Reading a minibinder's interface with TrmB

The starting design is a 63-residue minibinder whose two helices, joined by a loop, lie against the halobacterial transcriptional regulator TrmB. All structures and binding effects here are computational predictions, with no experimental measurements behind them.

Target sequence: MSELFYVVDVGDPSETETRQLYQNTSEEVSVITNSFAYFDDVRPAVEDALERGIDISVLFLDPRLLPEAKAAVQVEIVDELASAYSQIDYRFSETVLPWRGTFIDPSMDYDSGKAIFLVEETDVPNHRRQAAITENGSFVAGMKQYFDLIWEYKSLVDRPSR

Starting binder: KKKKKKKKKFLKKLIKVAEKQLKILKNFLKDKGLSEEAKKFLKKFIKFLSFHKKLKKEKIKIQ

This is the structural model for those sequences.
């Protein structure tokens, strides 16, 4: 069977796909993000997943590596997660990863998982970017392995100050 | 020292993961039903992931 792979524009199309990931997950969600600025657009799906007992982990980028405006958005989202969504685990990556996005339900047997992600490009505005969607279990497992390595060995629990 | 050895082991693990993902991405390019937009995305991502892998290899050399 062919593995699903296609692209959508960043914006409403990618947000729709992201909400569907939260809706379709049965075990866990991992998020790699700079500031999680789109959180309000996926909030109902996040809340539903948490109510279903889904584990959600967020890897933000260290705010010292962000433009000031994005770091300001990030602190607002982090404060909200800390106060209202204490079930969500989050850390701050000390390094830029080659992609950003959301992936669900990785399997060490490579027989499950789905991801939406975009290439971490500098100097390209979001409205000119595309996100890819894939159900290739081996690729999603690789994303999880990369996530776990950064989480364990190259991330901060406390948000650094600018 | 232990910190230097631990960092080198971490970087080698990241490189191995990146190599596995690059193989998968290159296999996607062999799919003849792939849209031109998806081909463009894949070529871009292969280039970007290869660059990140090269940076990790360079960090190992300076240690």
């Amino acid at each position: 069977m062919s593995e699903l792979f296609y692209v959508v524009d960043v914006g409403d199309p990618s947000e729709t796909e992201t909400r569907q990931l939260y809706q379709n997950t049965s075990e866990e969600v991992s998020v790699i993000t700079n500031s999680f600025a789109y959180f309000d657009d996926v909030r109902p799906a996040v809340e539903d997943a948490l109510e279903r007992g889904i584990d959600i982990s967020v890897l933000f980028l260290d705010p010292r590596l962000l433009p000031e405006a994005k770091a300001a958005v990030q602190v607002e989202i982090v404060d909200e997660l800390a106060s209202a969504y204490s079930q969500i685990d989050y850390r701050f990556s000390e390094t830029v990863l080659p992609w950003r996005g959301t992936f669900i339900d990785p399997s060490m047997d490579y027989d499950s998982g789905k991801a939406i992600f975009l290439v971490e490009e500098t100097d390209v505005p979001n409205h000119r970017r595309q996100a890819a969607i894939t159900e290739n279990g081996s690729f999603v497992a690789g994303m999880k392995q990369y996530f776990d390595l950064i989480w364990e060995y190259k991330s901060l629990v406390d948000r650094p100050s600018r | 020292k232990k910190k230097k050895k631990k960092k080198k082991k971490f970087l080698k693990k990241l490189i191995k993961v990146a190599e596995k993902q690059l193989k998968i991405l290159k296999n996607f390019l062999k799919d003849k039903g792939l849209s031109e937009e998806a081909k463009k995305f894949l070529k871009k991502f292969i280039k970007f992931l290869s660059f990140h892998k090269k940076l990790k290899k360079e960090k190992i050399k300076i240690q």

The binder's first helix follows the target helix running through Phe139, Tyr146 and Tyr153. Its second lays Phe41, Phe45 and Phe48 across target strands and loops around Phe117 and Val119. Each mutant is made from, and compared with, the best design so far, called the incumbent.

What does L34I do in the binder's loop? The calculation favors it, and it becomes the incumbent. Leu34 packs against target Phe5, whereas isoleucine only grazes that ring, so the contacts do not explain the gain.

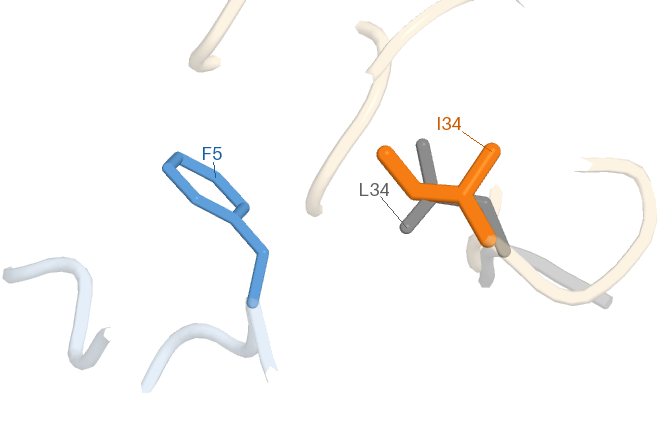
L34I beside target Phe5, with the old side chain gray, the new one orange and target residues blue. The close-ups each come from a single predicted structure, whose polar contacts are dashed; the text follows the consensus of the predictions, so the two can differ.

How does I24F+H52G fare, with an edit in each helix? It is strongly disfavored, and no reliable pose emerges. In the incumbent, Ile24 rests on target Ser138 and Phe139, and His52 on Val96, Leu97 and Pro98. Phenylalanine may crowd the first site, while glycine empties the second and tends to loosen helices. Either could be responsible.

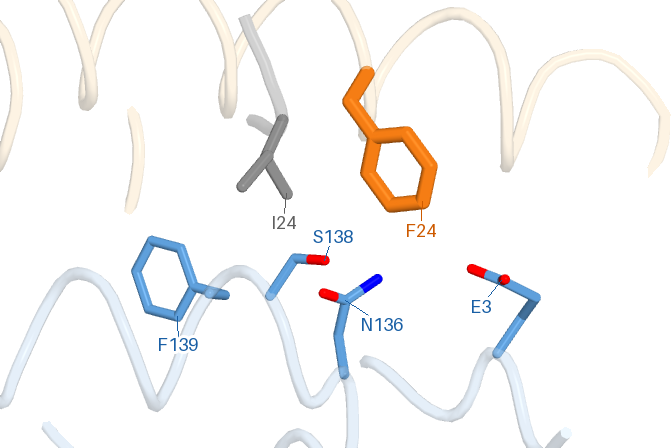
I24F overlaid on the earlier pose, near target Glu3, Asn136, Ser138 and Phe139.

What happens with K6R+F45H? The calculation strongly disfavors the pair and cannot place the binder with confidence. Lys6 lies against target Tyr153, and arginine keeps its charge. Phe45 sits among target Trp99, Phe117, Val119 and Phe139, so polar histidine in that oily pocket is the likelier culprit, though the pair cannot prove it.

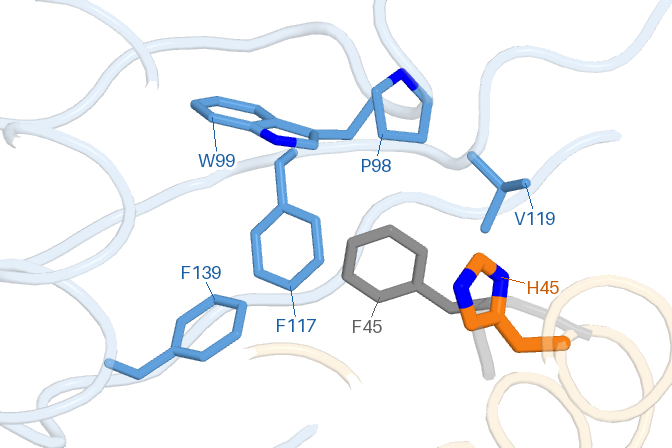
F45H overlaid on the earlier pose, among target Pro98, Trp99, Phe117, Val119 and Phe139.

And F28L+E37K, on either side of the loop? This mutant is heavily disfavored, leaving its pose uncertain. Phe28 covers target Phe5 and Asn136, and Glu37 hydrogen-bonds to target Gln130. Losing the ring, reversing the charge, or both may undermine this end of the interface.

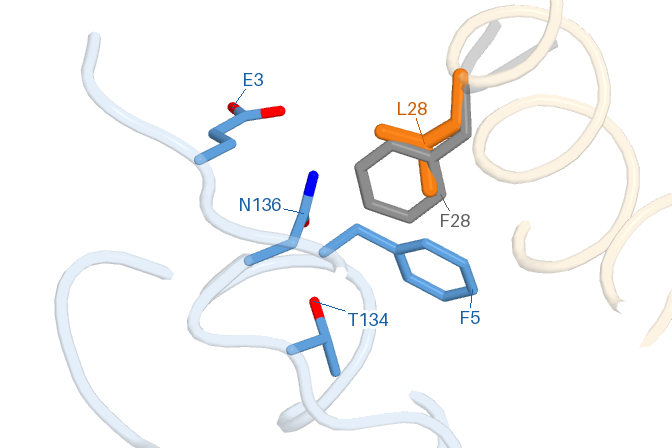
F28L near target Glu3, Phe5, Thr134 and Asn136.

What comes of K9R+Q21M+H52I? The calculation goes strongly against it, with no dependable pose. Lys9 has no steady target partner, Gln21 hydrogen-bonds to the backbone of target Phe139, and His52 leans on the target loop around Pro98. Methionine cannot keep that bond and isoleucine reshapes the loop contact, but their effects cannot be separated here.

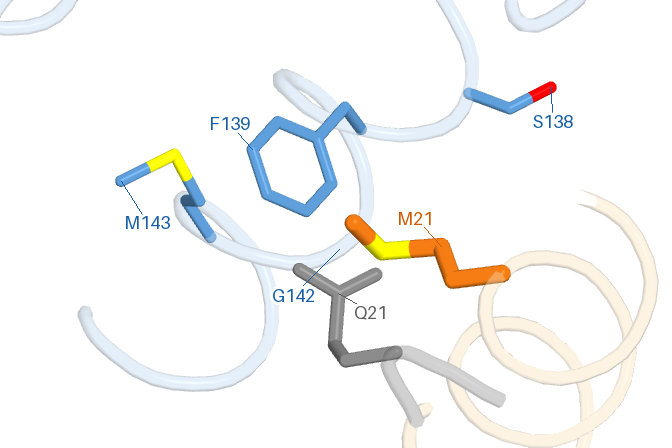
Q21M beside target Ser138, Phe139, Gly142 and Met143.

How does Q21E compare, midway along the first helix? It is disfavored. Glutamate still packs against target Phe139 and Gly142, but the modelled backbone hydrogen bond shifts from the former to the latter. A negative charge is probably costly on this largely nonpolar patch.

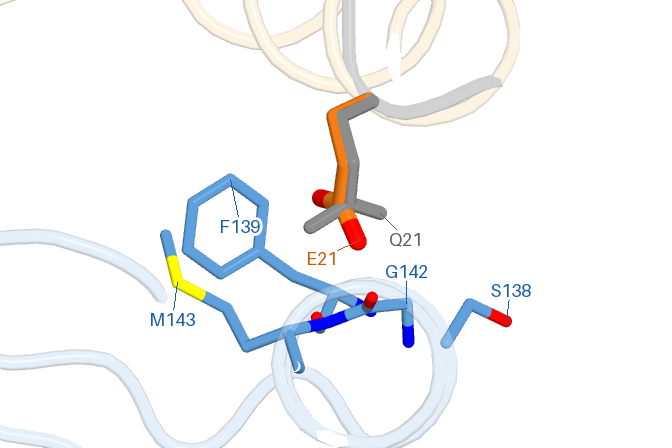
Q21E beside target Ser138, Phe139, Gly142 and Met143.

What about D31E+F41I+F45I? It is sharply disfavored, and no convincing pose remains. Asp31 has no steady target contact, but Phe41 spans target strand residues including Phe5, Val7, Phe117 and Ala131, while Phe45 fills the neighboring pocket. Isoleucine is also hydrophobic, so lost ring size and shape plausibly matter, although no single edit can be blamed.

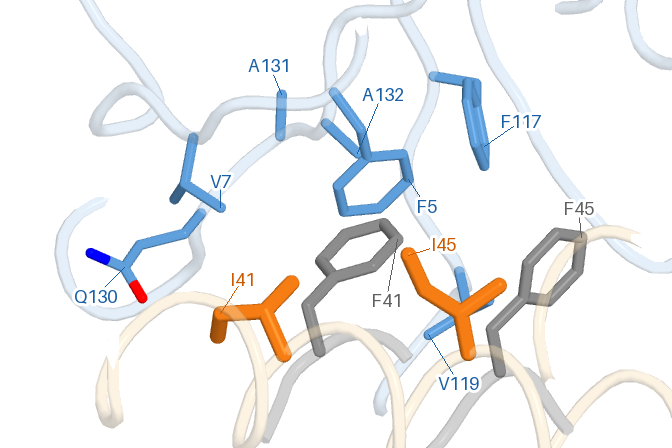
F41I and F45I with target Phe5, Val7, Phe117, Val119, Gln130, Ala131 and Ala132.

Where does F10A+L42I land? It is favored by the calculation and takes over as incumbent. Alanine keeps target Tyr153 but gives up Leu149 and Lys154, while Ile42 meets target Phe5 as leucine did. Elsewhere, binder Lys44 gains target Val119 and binder Lys56 hydrogen-bonds to target Tyr146. A small settling of the binder may account for the gain, which cannot be assigned to either edit.

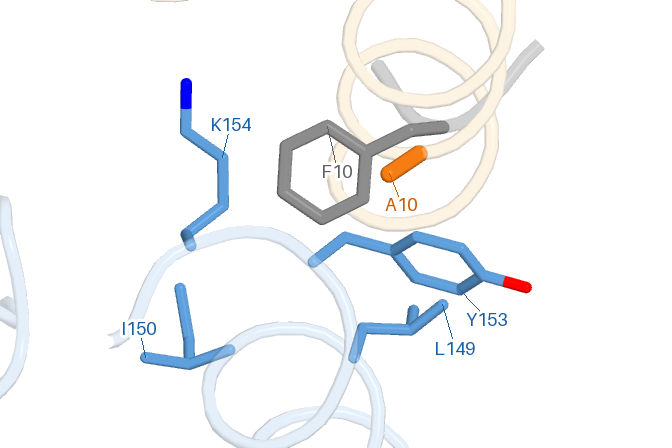
F10A facing target Leu149, Ile150, Tyr153 and Lys154.

What is the effect of Q21M+F51Q? The calculation favors this pair, and both edits carry forward. Met21 gives up glutamine's hydrogen bond, keeps target Phe139 and Gly142, and reaches Trp99 and Met143. Position 51 has no steady target contact either way. Binder Asp31 gains a hydrogen bond to target Ser2, while Lys56 loses its own. Flexible, nonpolar methionine plausibly fills the site better, though it is not tested alone. Its success here casts suspicion on H52I in the earlier triple mutant.

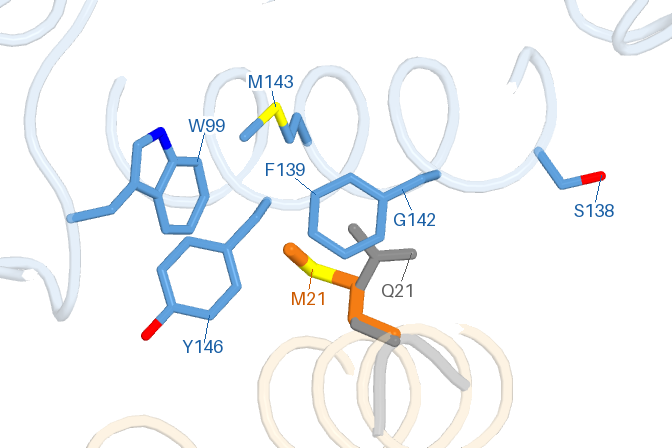
Q21M among target Trp99, Ser138, Phe139, Gly142, Met143 and Tyr146.

What does the reversal A10F do? The calculation is indifferent, so the incumbent stays. The ring adds target Leu149, Ile150 and Lys154 to alanine's contact with Tyr153, but other contacts fade, including a salt bridge from binder Lys7 to target Glu94. The gains and losses may simply cancel.

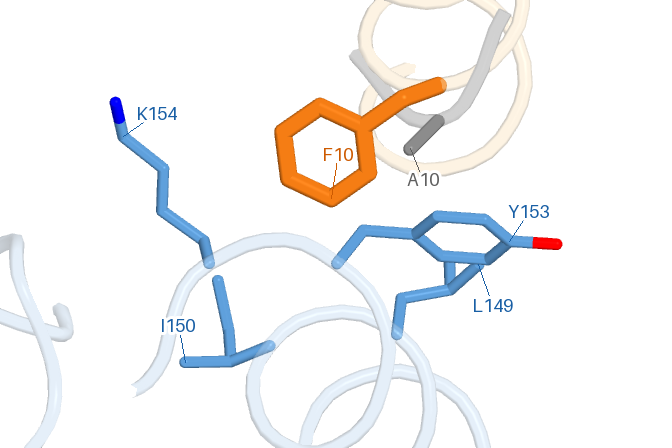
A10F facing target Leu149, Ile150, Tyr153 and Lys154.

How is A38S received in the second helix? It is disfavored. Alanine brushes target Phe5 and Val7, and serine brushes these and Tyr6, while binder Asp31 loses its bond to target Ser2. Serine is a weaker helix former, and its hydroxyl finds no target hydrogen bond here, which may explain the cost.

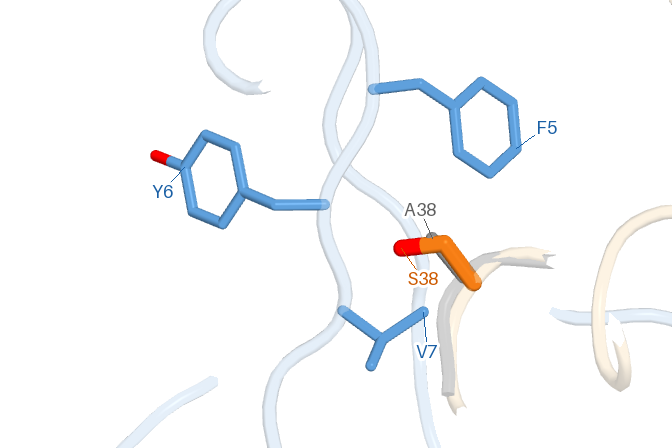
A38S near target Phe5, Tyr6 and Val7.

What follows from K7E+A10F+L14I, all in the first helix? This combination is favored and becomes the incumbent. Position 7 trades a salt bridge with target Glu94 for one with target Lys154, and binder Lys59 no longer sits near that like charge. Phe10 regains its broad packing, and Ile14 keeps leucine's target partners Tyr146, Leu149 and Ile150. Since A10F alone was neutral, the gain probably involves the new charge pairing, the shape of Ile14, or their interplay with the ring.

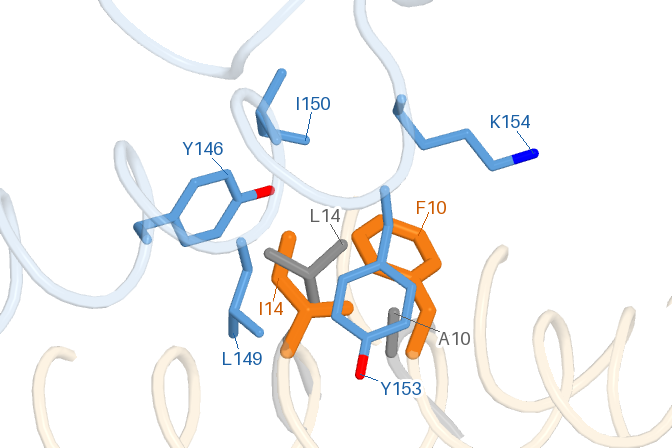
L14I and A10F against target Tyr146, Leu149, Ile150, Tyr153 and Lys154.

What does H52I do alone? The calculation disfavors it heavily and finds no trustworthy pose. Histidine lies against target Leu97 and Pro98, and its flat, polar ring may suit that loop in a way branched isoleucine cannot. This edit could by itself explain the result for K9R+Q21M+H52I.

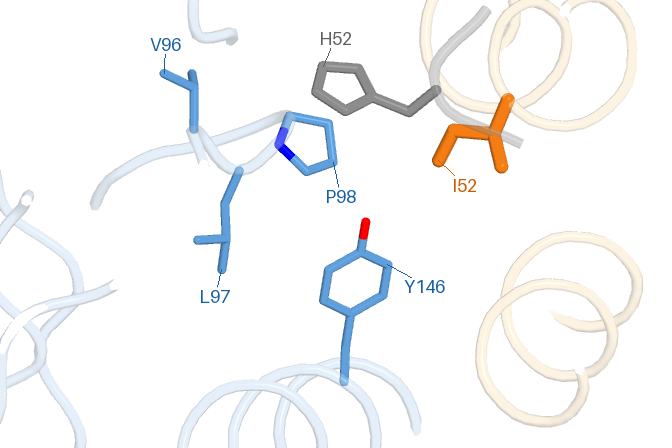
H52I overlaid on the earlier pose, near target Val96, Leu97, Pro98 and Tyr146.

How does K6R+A38S+F45H turn out? It is strongly disfavored, and the binder adopts a different pose. His45 leaves phenylalanine's pocket for target Met108, Tyr110 and Gln145, hydrogen-bonding to Tyr110. Arg6 moves from target Tyr153 to the vicinity of positively charged Arg128, and Ser38 skims Tyr153. These contacts probably reflect loss of the original fit more than useful new chemistry.

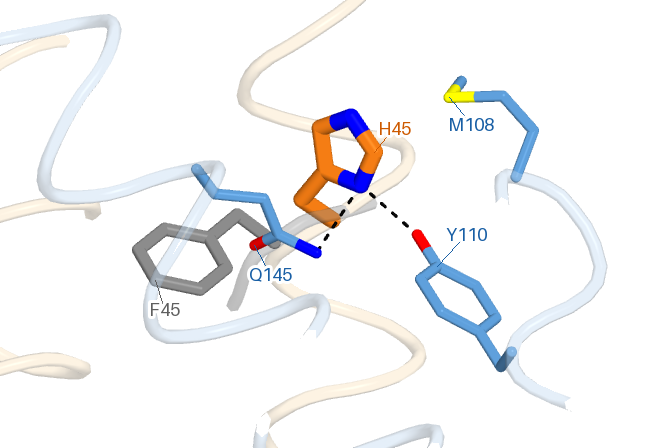
F45H with target Met108, Tyr110 and Gln145, the old binder laid onto the new pose.

What about E7W+K13L+I24D? It is disfavored by a wide margin. Trp7 forfeits the salt bridge to target Lys154 and finds no steady partner, while Leu13 keeps lysine's contact with target Leu149. Asp24 hydrogen-bonds to target Ser138 and the Phe139 backbone, but puts a charge where isoleucine packed. Binder Phe48 and His52 each lose a contact too. The new bonds apparently cannot repay these combined costs.

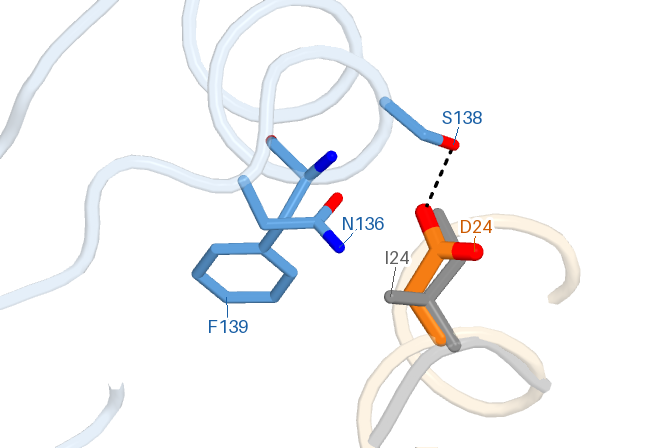
I24D beside target Asn136, Ser138 and Phe139.

What does K6R contribute on its own? It is neither favored nor disfavored, and is not kept. Arginine preserves the packing on target Tyr153 and adds a hydrogen bond to the backbone of target Glu152, which may be worth little where water competes. It is thus an unlikely cause of the losses in both earlier mutants containing it.

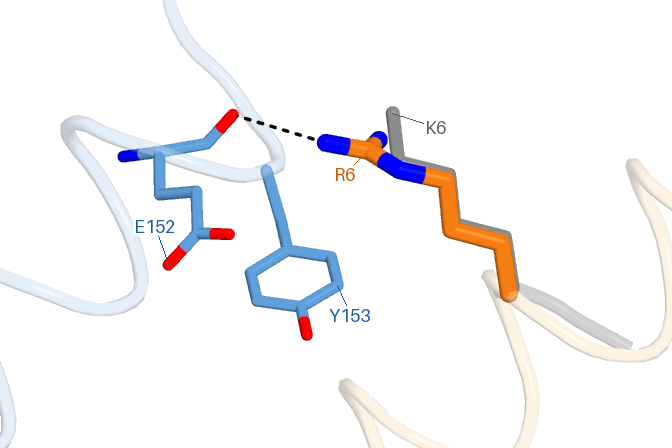
K6R beside target Glu152 and Tyr153.

And K56Y, late in the second helix? The calculation rates it about level, leaving the incumbent in place. Tyrosine turns a glancing contact with target Tyr146 into a hydrogen bond, and binder Phe41 picks up target Gln130. This bond at the interface's edge also seems to add little.

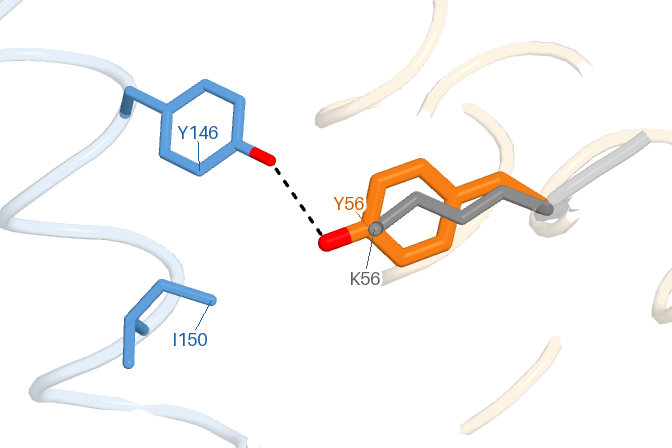
K56Y near target Tyr146 and Ile150.

How does F45H fare by itself? The calculation strongly disfavors it. Histidine stays among target Trp99, Phe117, Val119 and Phe139 and even hydrogen-bonds to Trp99, but loses Pro98. Burying a polar ring probably costs more than that bond returns, which also fits both earlier mutants containing F45H.

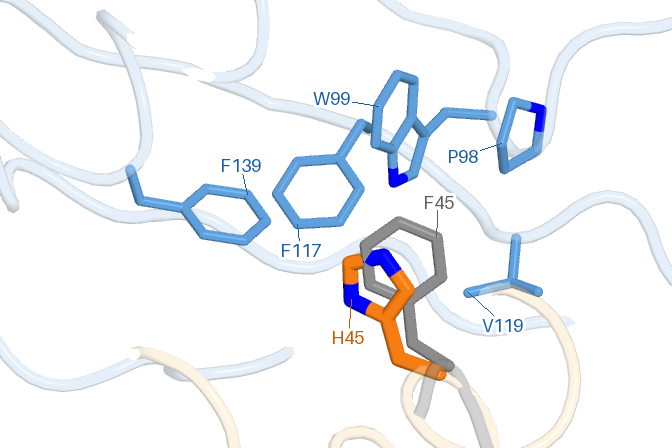
F45H among target Pro98, Trp99, Phe117, Val119 and Phe139.

The best design overall is the incumbent established by K7E+A10F+L14I. Relative to the start it carries K7E+L14I+Q21M+L34I+L42I+F51Q, with Phe10 restored. The calculation strongly favors it over the starting design and models its interface with confidence.

Final binder: KKKKKKEKKFLKKIIKVAEKMLKILKNFLKDKGISEEAKKFIKKFIKFLSQHKKLKKEKIKIQ

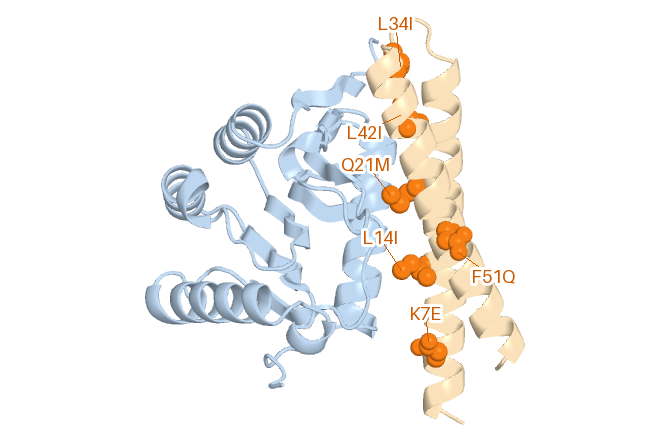
The final complex, with the target pale blue, the binder pale orange and side chains that differ from the start as orange spheres.

Against TrmB, the predictions favor phenylalanine at binder position 45, in the target's Trp99 pocket, histidine at 52 against target Pro98, and alanine over serine at 38. Evidence from combined edits also supports keeping Phe41 on the target strands and Phe28 near target Phe5, with isoleucine at 24 beside target Phe139, methionine at 21 reaching target Met143, and glutamate at 7 opposite target Lys154. Isoleucine suits binder positions 14, 34 and 42, while position 10 tolerates alanine or phenylalanine. The predictions discourage polar or charged replacements in the nonpolar center, as well as trading the anchoring rings for branched side chains, and they give little reward for extra hydrogen bonds at the rim.